Engineer: The target is UPF0180 protein YkuS from Bacillota: MAKRIAVEDDLKHVQEYLRHNGYEVVPLNASTQLDTCDCCVISGVDKDVMGMQNIDTGAPVISAKGQTVEEVYRAVQERAGT

The starting nanobody, numbered sequentially along its chain, is: EVQLVESGGGLVQPGGSLRLSCAASGYTFGIYLVGWYRQAPGKGREFVAAILYNGRIEYADSVKGRFTISRDNSKNTVYLQMNSLRAEDTAVYYCAALVPGVNLRWYWGQGTQVTVSS

Here is the predicted structure of the unmutated complex.
């Protein structure tokens, strides 16, 4: 069963890598239904400021900033499960 | 605590104009997306216009050419200029923001009523 990942449109290499590894990738835009996504990948948030927890709403955020596509993939596996 | 405060709604005649404002506060990391949604009585909430983090602007087809979204970063305020208003534009207009943190979460204002009637 494929997990659904919302990914910034500009992160093409991340989108391709995740799709190749069996994830469903959807664009992150004004129409995205985040409650249907297992996590999201964006580039504009520093990893160091991601420590605060708000788990009742939204999809977990994974920052692509400063990370290789493999590091992002590993983070997606950890947050979204297999 | 993210807060969104709308203003500028009111009663206007068909063909008229209104400008909505949304003042945003309480976020630390910036806003991924901010925009306007509306809900007419007895209908679902529908997308109107948004500005994304990269400056990309999106409009619903029903408002293209009549509505303009803009922002003033120095005031953390988003505007919706509504021209050539029609009766079908009557709705409660909500400011909404998609804000990153541990989770990417939607925040909503309380809404401002726009009524287009003769």
């Amino acid at each position: 069963m494929a997990k659904r990942i919302a990914v910034e449109d500009d992160l093409k290499h991340v989108q391709e890598y995740l799709r190749h590894n069996g994830y469903e990738v959807v664009p992150l835009n004004a129409s995205t239904q985040l409650d249907t996504c297992d996590c999201c990948v964006i580039s504009g948030v520093d990893k160091d400021v991601m420590g605060m927890q708000n788990i009742d709403t939204g999809a977990p955020v994974i920052s692509a900033k400063g990370q290789t596509v493999e590091e992002v993939y590993r983070a997606v596996q950890e947050r979204a499960g297999t | 605590e993210v807060q969104l405060v709308e203003s500028g709604g009111g009663l206007v005649q068909p063909g008229g104009s209104l400008r909505l404002s949304c003042a945003a506060s309480g976020y630390t990391f910036g806003i991924y997306l901010v925009g306007w949604y509306r809900q007419a009585p007895g209908k679902g909430r529908e997308f109107v216009a948004a500005i994304l983090y990269n400056g990309r602007i999106e409009y619903a087809d029903s408002v293209k050419g009549r509505f303009t979204i803009s922002r003033d970063n120095s005031k953390n305020t988003v505007y919706l200029q509504m021209n050539s208003l029609r009766a079908e534009d009557t709705a409660v207009y909500y400011c909404a923001a998609l804000v990153p943190g541990v989770n990417l979460r939607w925040y909503w204002g309380q809404g401002t009523q726009v009524t287009v009637s003769s």

Analyst: All structures and binding changes discussed here come from computation, not from measurement.

Engineer: What does L104A do in the binder's CDR3?

Analyst: Predicted binding is weaker. Neither version settles into a reliable position on the target, so contacts cannot explain why. The starting sequence remains the working design.

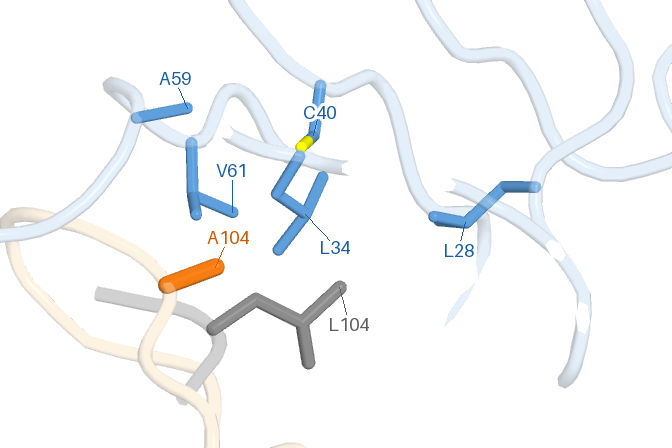
Binder replacement L104A near target L34, C40 and V61, with the old side chain gray, the new one orange and target residues blue. Throughout, dashed lines are the polar contacts of just the one model drawn; the text goes by what most predictions agree on, which may be fewer bonds.

Engineer: And Y32H, in CDR1?

Analyst: It is expected to reduce affinity. Placement is uncertain with either ring, leaving the cause open, and tyrosine stays.

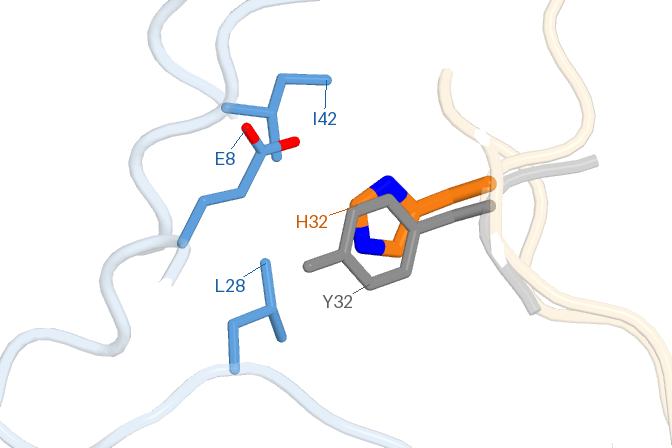
Y32H with target E8, L28 and I42.

Engineer: What about L104M?

Analyst: The modelled interface improves, and this becomes the working design. The binder now has a defined pose, with M104 against target L34, C40 and V61 and its backbone hydrogen-bonded to that of target A59. Flexible, unbranched methionine may fit this hydrophobic patch more easily than leucine.

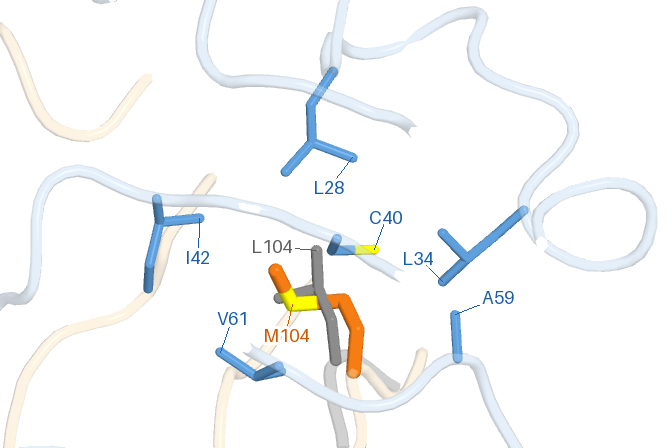
L104M with target L34, C40, A59 and V61.

Engineer: How does V102R fare in the same loop?

Analyst: Predicted binding is stronger, so it is kept. Arginine lies against target G51 where valine met Q53, and the backbone hydrogen bond to target V61 persists. Binder L98 also reaches target L28, and M104 reaches I42. No salt bridge appears, so better seating of the loop is a likelier reason than charge.

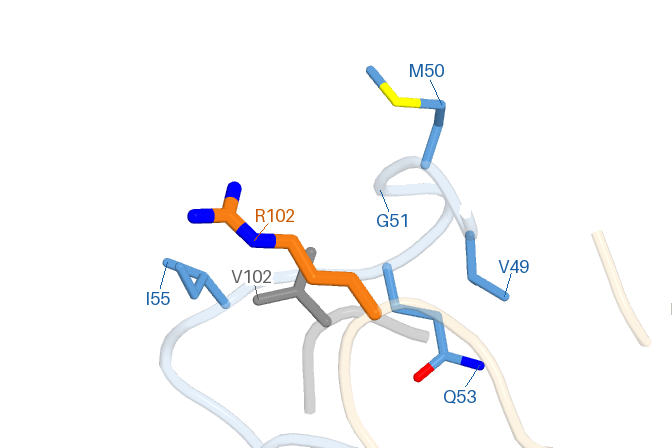
V102R with target G51 and Q53.

Engineer: What happens with Y32D?

Analyst: Predicted binding is far weaker, and the replacement is dropped. Tyrosine rests against target E8, L28 and I42 and hydrogen-bonds to the backbone of D9 and L28. With aspartate, the pose becomes uncertain. It probably cannot cover that surface, and it would bring negative charge near acidic target residues.

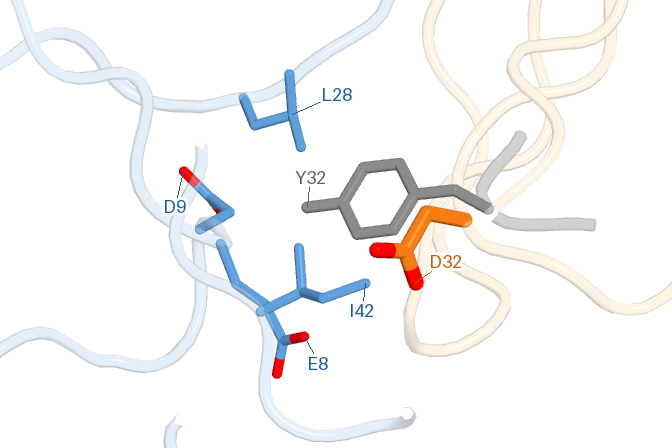
Y32D laid onto the earlier design's pose, with target E8, D9, L28 and I42.

Engineer: And R56K, in CDR2?

Analyst: Predicted binding is essentially unchanged. Both side chains form salt bridges with target D9 and D10, so either positive group seems to serve. The working design keeps arginine.

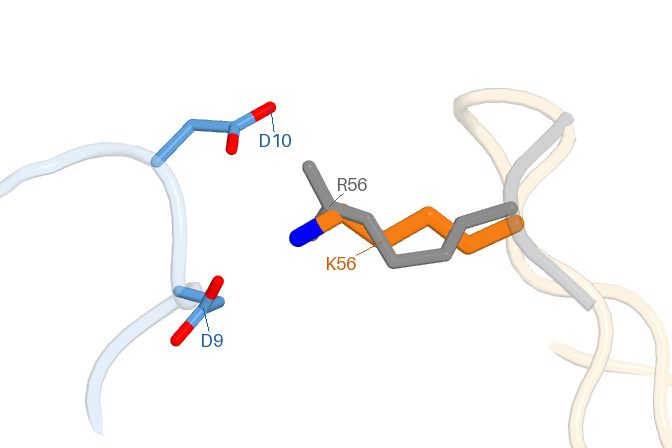
R56K with target D9 and D10.

Engineer: What if Y53S in CDR2 is combined with M104A?

Analyst: The modelled interface deteriorates sharply, and neither is adopted. Y53 touches and hydrogen-bonds to target E8, while M104 covers target L34, C40, I42 and V61. Shrinking both leaves no dependable pose, though this candidate cannot apportion the blame.

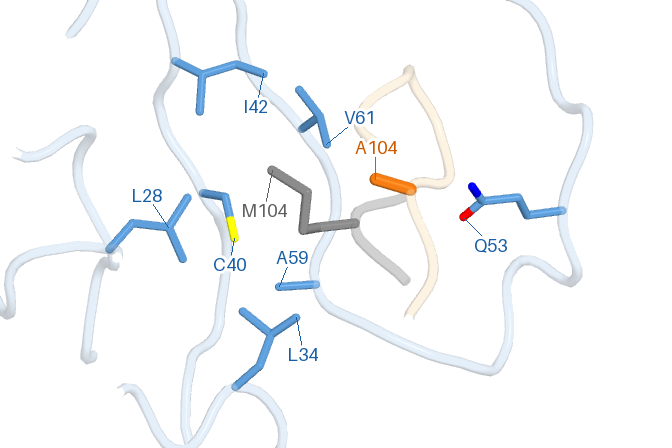
M104A laid onto the earlier design's pose, with target L34, C40, I42 and V61.

Engineer: How about Y53W with E58S?

Analyst: That pair is predicted to be damaging and is discarded. In the working design, Y53 hydrogen-bonds to target E8, and E58 to the backbone of target A30. Tryptophan lacks the hydroxyl and serine has less reach, so either might account for the now uncertain placement.

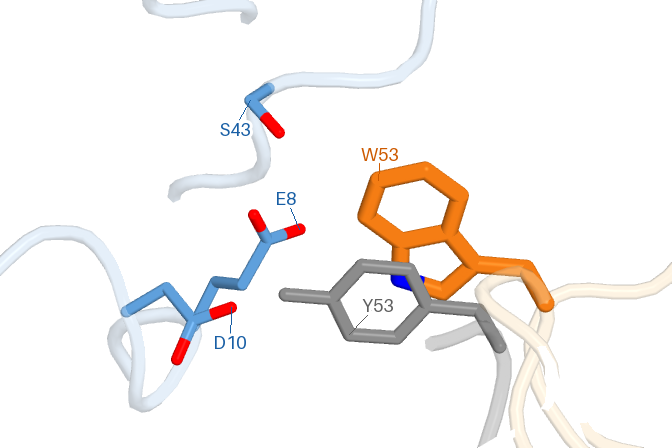
Y53W with target E8, D10 and S43.

Engineer: What do P100V and N103R do in CDR3?

Analyst: Together they are expected to enhance affinity, and both are carried forward. Valine keeps proline's contacts with target I42 and V45 and adds V61. Asparagine met only target A59, whereas the longer arginine runs along D56 to P60 and hydrogen-bonds to the G58 backbone.

The pose also shifts. Binder I31 gains backbone hydrogen bonds with target D46, while binder Y32 loses its bond to target L28, and N54 its bond to D10. Neither replacement can take sole credit.

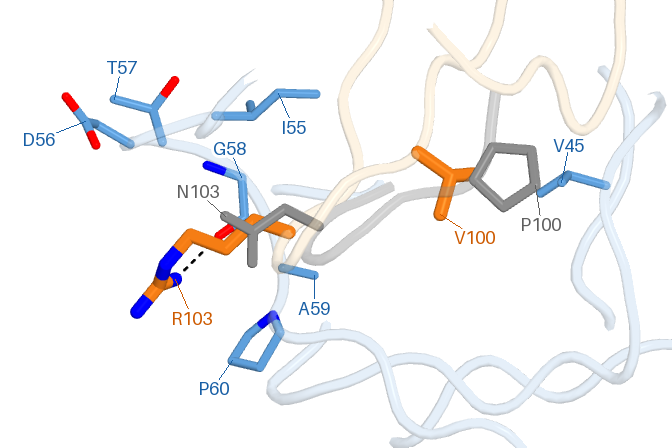
N103R and P100V with target V45 and D56 through P60.

Engineer: And W106T, further along CDR3?

Analyst: It is predicted to be tolerated, without a gain, so tryptophan stays. Threonine still touches target A30 but loses the hydrogen bond to the backbone of target T32. Binder L98 picks up target N29 and A30 as binder L33 and F47 leave A30, perhaps evening things out.

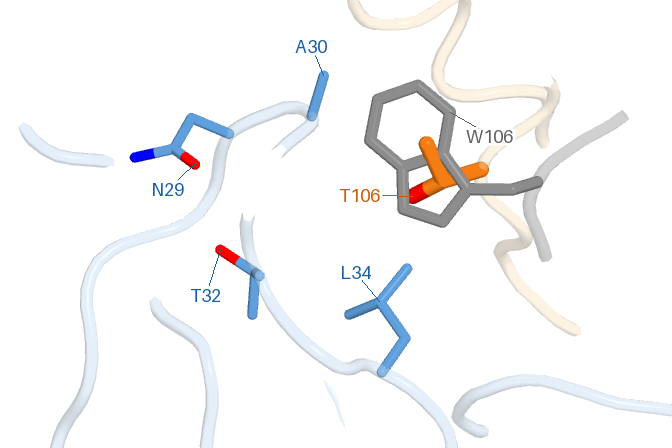
W106T with target N29, A30 and T32.

Engineer: What about Y32R with R103V?

Analyst: Predicted binding is greatly reduced, and the working design stands. The pair removes the ring against target E8, L28 and I42 and the long side chain along target D56 to P60. No convincing pose remains, even though arginine could in principle pair with E8. Either loss may be responsible.

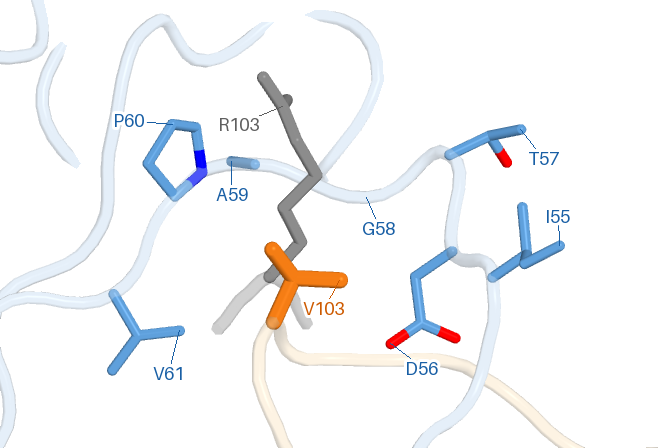
R103V with target D56 through P60.

Engineer: How do L98M and W106F fare in CDR3?

Analyst: The pair is predicted to be advantageous and joins the working design. Methionine keeps leucine's contacts with target L28 and L34. Phenylalanine gives up tryptophan's bond to target T32 and settles against L34. Binder T28 loses target V49, and M104 loses C40. A better hydrophobic fit around L34 is plausible, but the individual contributions are unresolved.

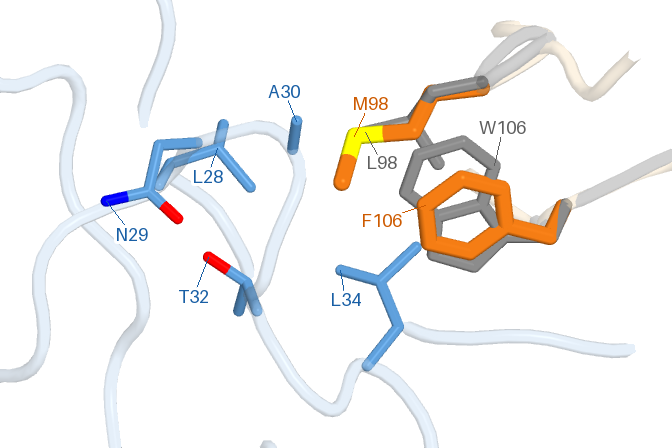
L98M and W106F with target L28, A30, T32 and L34.

Engineer: What does Y53S do alone?

Analyst: Predicted binding is weaker, so tyrosine stays. Here Y53 hydrogen-bonds to target E8 and lies against G44, V45 and D46, while serine makes no lasting contact. Target D46 also loses its hydrogen bonds with binder I31 and its salt bridge with binder R71. Despite a new backbone bond from binder R102 to target M50, the ring seems important for holding this edge together.

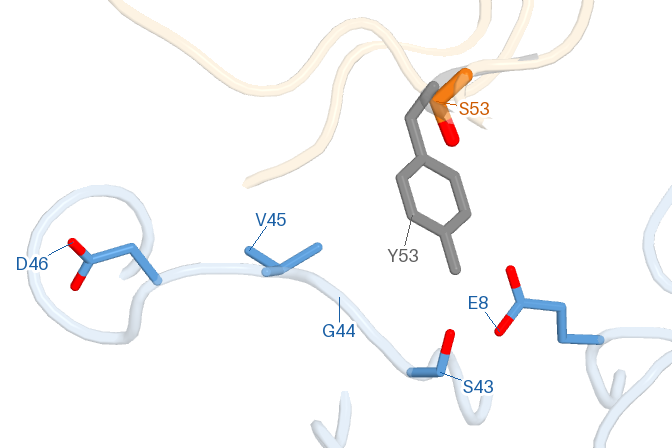
Y53S with target E8, G44, V45 and D46.

Engineer: And Y107F, at the end of CDR3?

Analyst: Predicted binding stays about the same, and it is not adopted. Tyrosine only grazes target I55, and phenylalanine makes no persistent contact. Binder R105 loses its hydrogen bond to target T57, apparently at little cost.

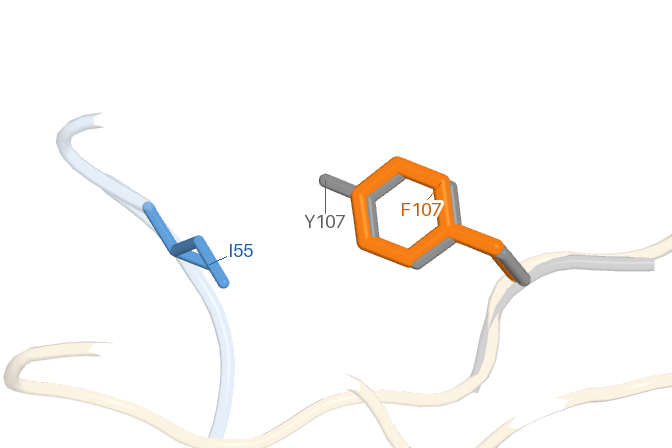
Y107F with target I55.

Engineer: What about F29Q and I31N in CDR1?

Analyst: The modelled interface deteriorates, and both are dropped. F29 lies against target Q53 and I55, whereas glutamine meets V49 and makes a backbone hydrogen bond with Q53. N31 loses isoleucine's backbone bonds with target D46, and binder Y53 and R71 lose D46 too. The two hydrophobic side chains may help position the loop, though their effects cannot be separated.

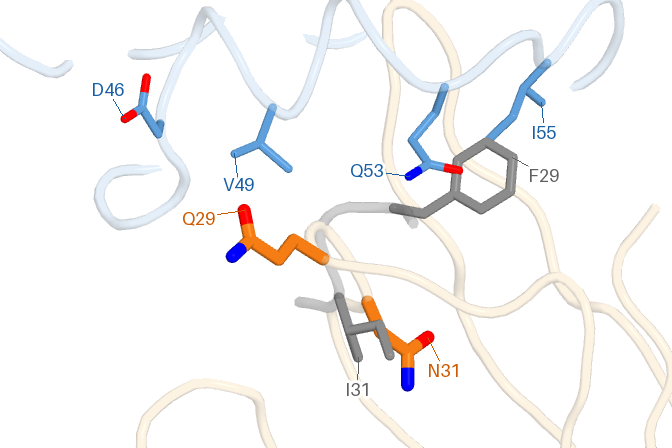
F29Q and I31N with target D46, V49, Q53 and I55.

Engineer: What happens with L52Y and I57L in CDR2, plus M104A?

Analyst: Predicted binding is improved, and all three enter the working design. Where L52 had no stable contact, tyrosine rests on target N29 and hydrogen-bonds to the A30 backbone. Neither residue at binder position 57 engages the target. A104 gives up methionine's contacts with target L28, L34 and I42 but retains the backbone bond to A59. Binder R71 loses its salt bridge with target D46.

Y52 may supply the gain, although no candidate isolates it. Alanine at 104 appeared in weaker candidates earlier, so its acceptability seems to depend on the surrounding interface.

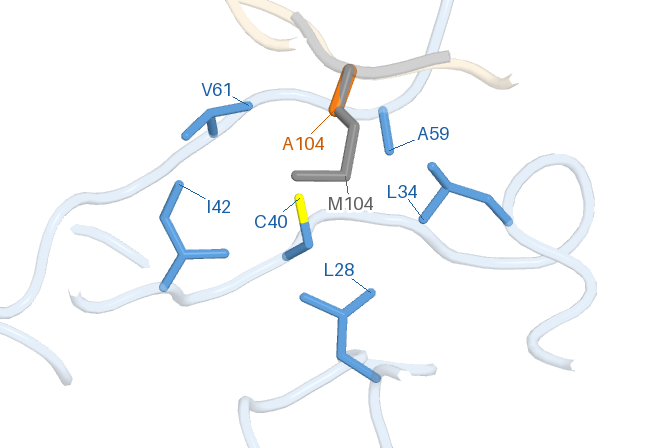
M104A with target L28, L34, I42 and A59.

Engineer: And A104S from there?

Analyst: It is expected to reduce affinity, so alanine stays. Serine touches target L34, but the backbone bond to A59 disappears and the pose shifts. Binder R102 loses its backbone bond to target V61, and V100 loses I42, while CDR1 makes new contacts around target G51. A hydroxyl probably suits this hydrophobic patch poorly.

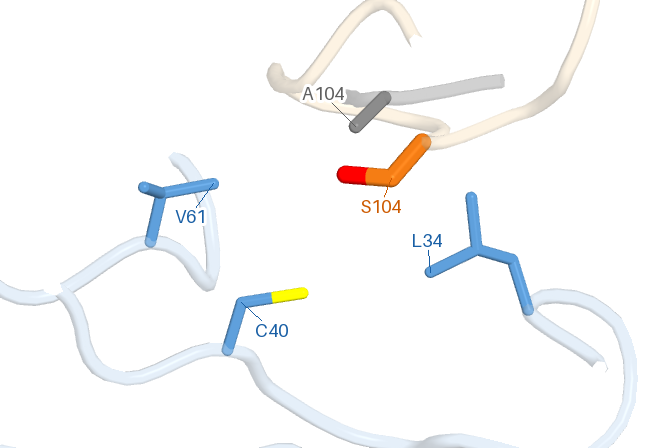
A104S with target L34, C40 and V61, the old binder laid onto the new pose.

Engineer: What about Y52L with V100A?

Analyst: Predicted binding is reduced, and neither is kept. Leucine loses tyrosine's contacts with target N29 and A30. Alanine only brushes target I42, V45 and V61, where valine sits snugly. CDR1 gains contacts with target D46 and K47, apparently too little to compensate. Either replacement could explain the decline.

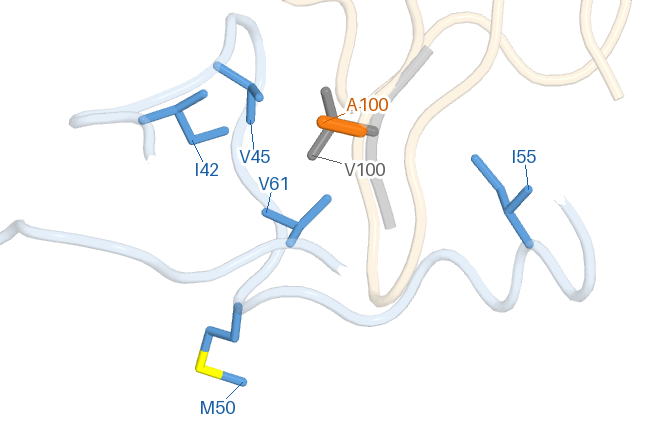
V100A with target I42, V45, I55 and V61.

Engineer: Which design comes out best overall?

Analyst: The one carrying L52Y, I57L, L98M, P100V, V102R, N103R, L104A and W106F. Its predicted binding is far stronger than the start's, with a well-defined modelled interface: EVQLVESGGGLVQPGGSLRLSCAASGYTFGIYLVGWYRQAPGKGREFVAAIYYNGRLEYADSVKGRFTISRDNSKNTVYLQMNSLRAEDTAVYYCAAMVVGRRARFYWGQGTQVTVSS

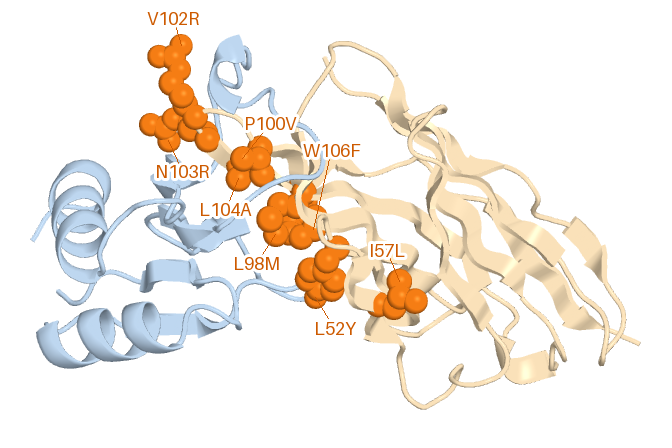
The final complex, with the target pale blue, the binder pale orange and side chains that differ from the start as orange spheres.

Engineer: What does this target want from a binder?

Analyst: The predictions favor a CDR3 whose backbone pairs with target V61 and A59 through binder positions 102 and 104. Around that they favor hydrophobic side chains: V100 against target I42, V45 and V61, and M98 and F106 around target L34. Arginine suits 102, and a long arginine at 103 follows target T57 to P60. Position 104 accepts methionine or, in the final setting, alanine.

They also favor tyrosines, which offer both a broad ring and a hydrogen bond: Y32 and Y53 at target E8, and Y52 at target N29 and A30. Hydrophobic F29 and I31 are worth preserving, the former against target I55 and the latter with its backbone at D46. Binder positions 56 and 107 tolerate conservative changes.

The predictions argue against histidine or charged residues at 32, serine at 53 or 104, making 29 and 31 polar together, and shrinking 52 and 100 together.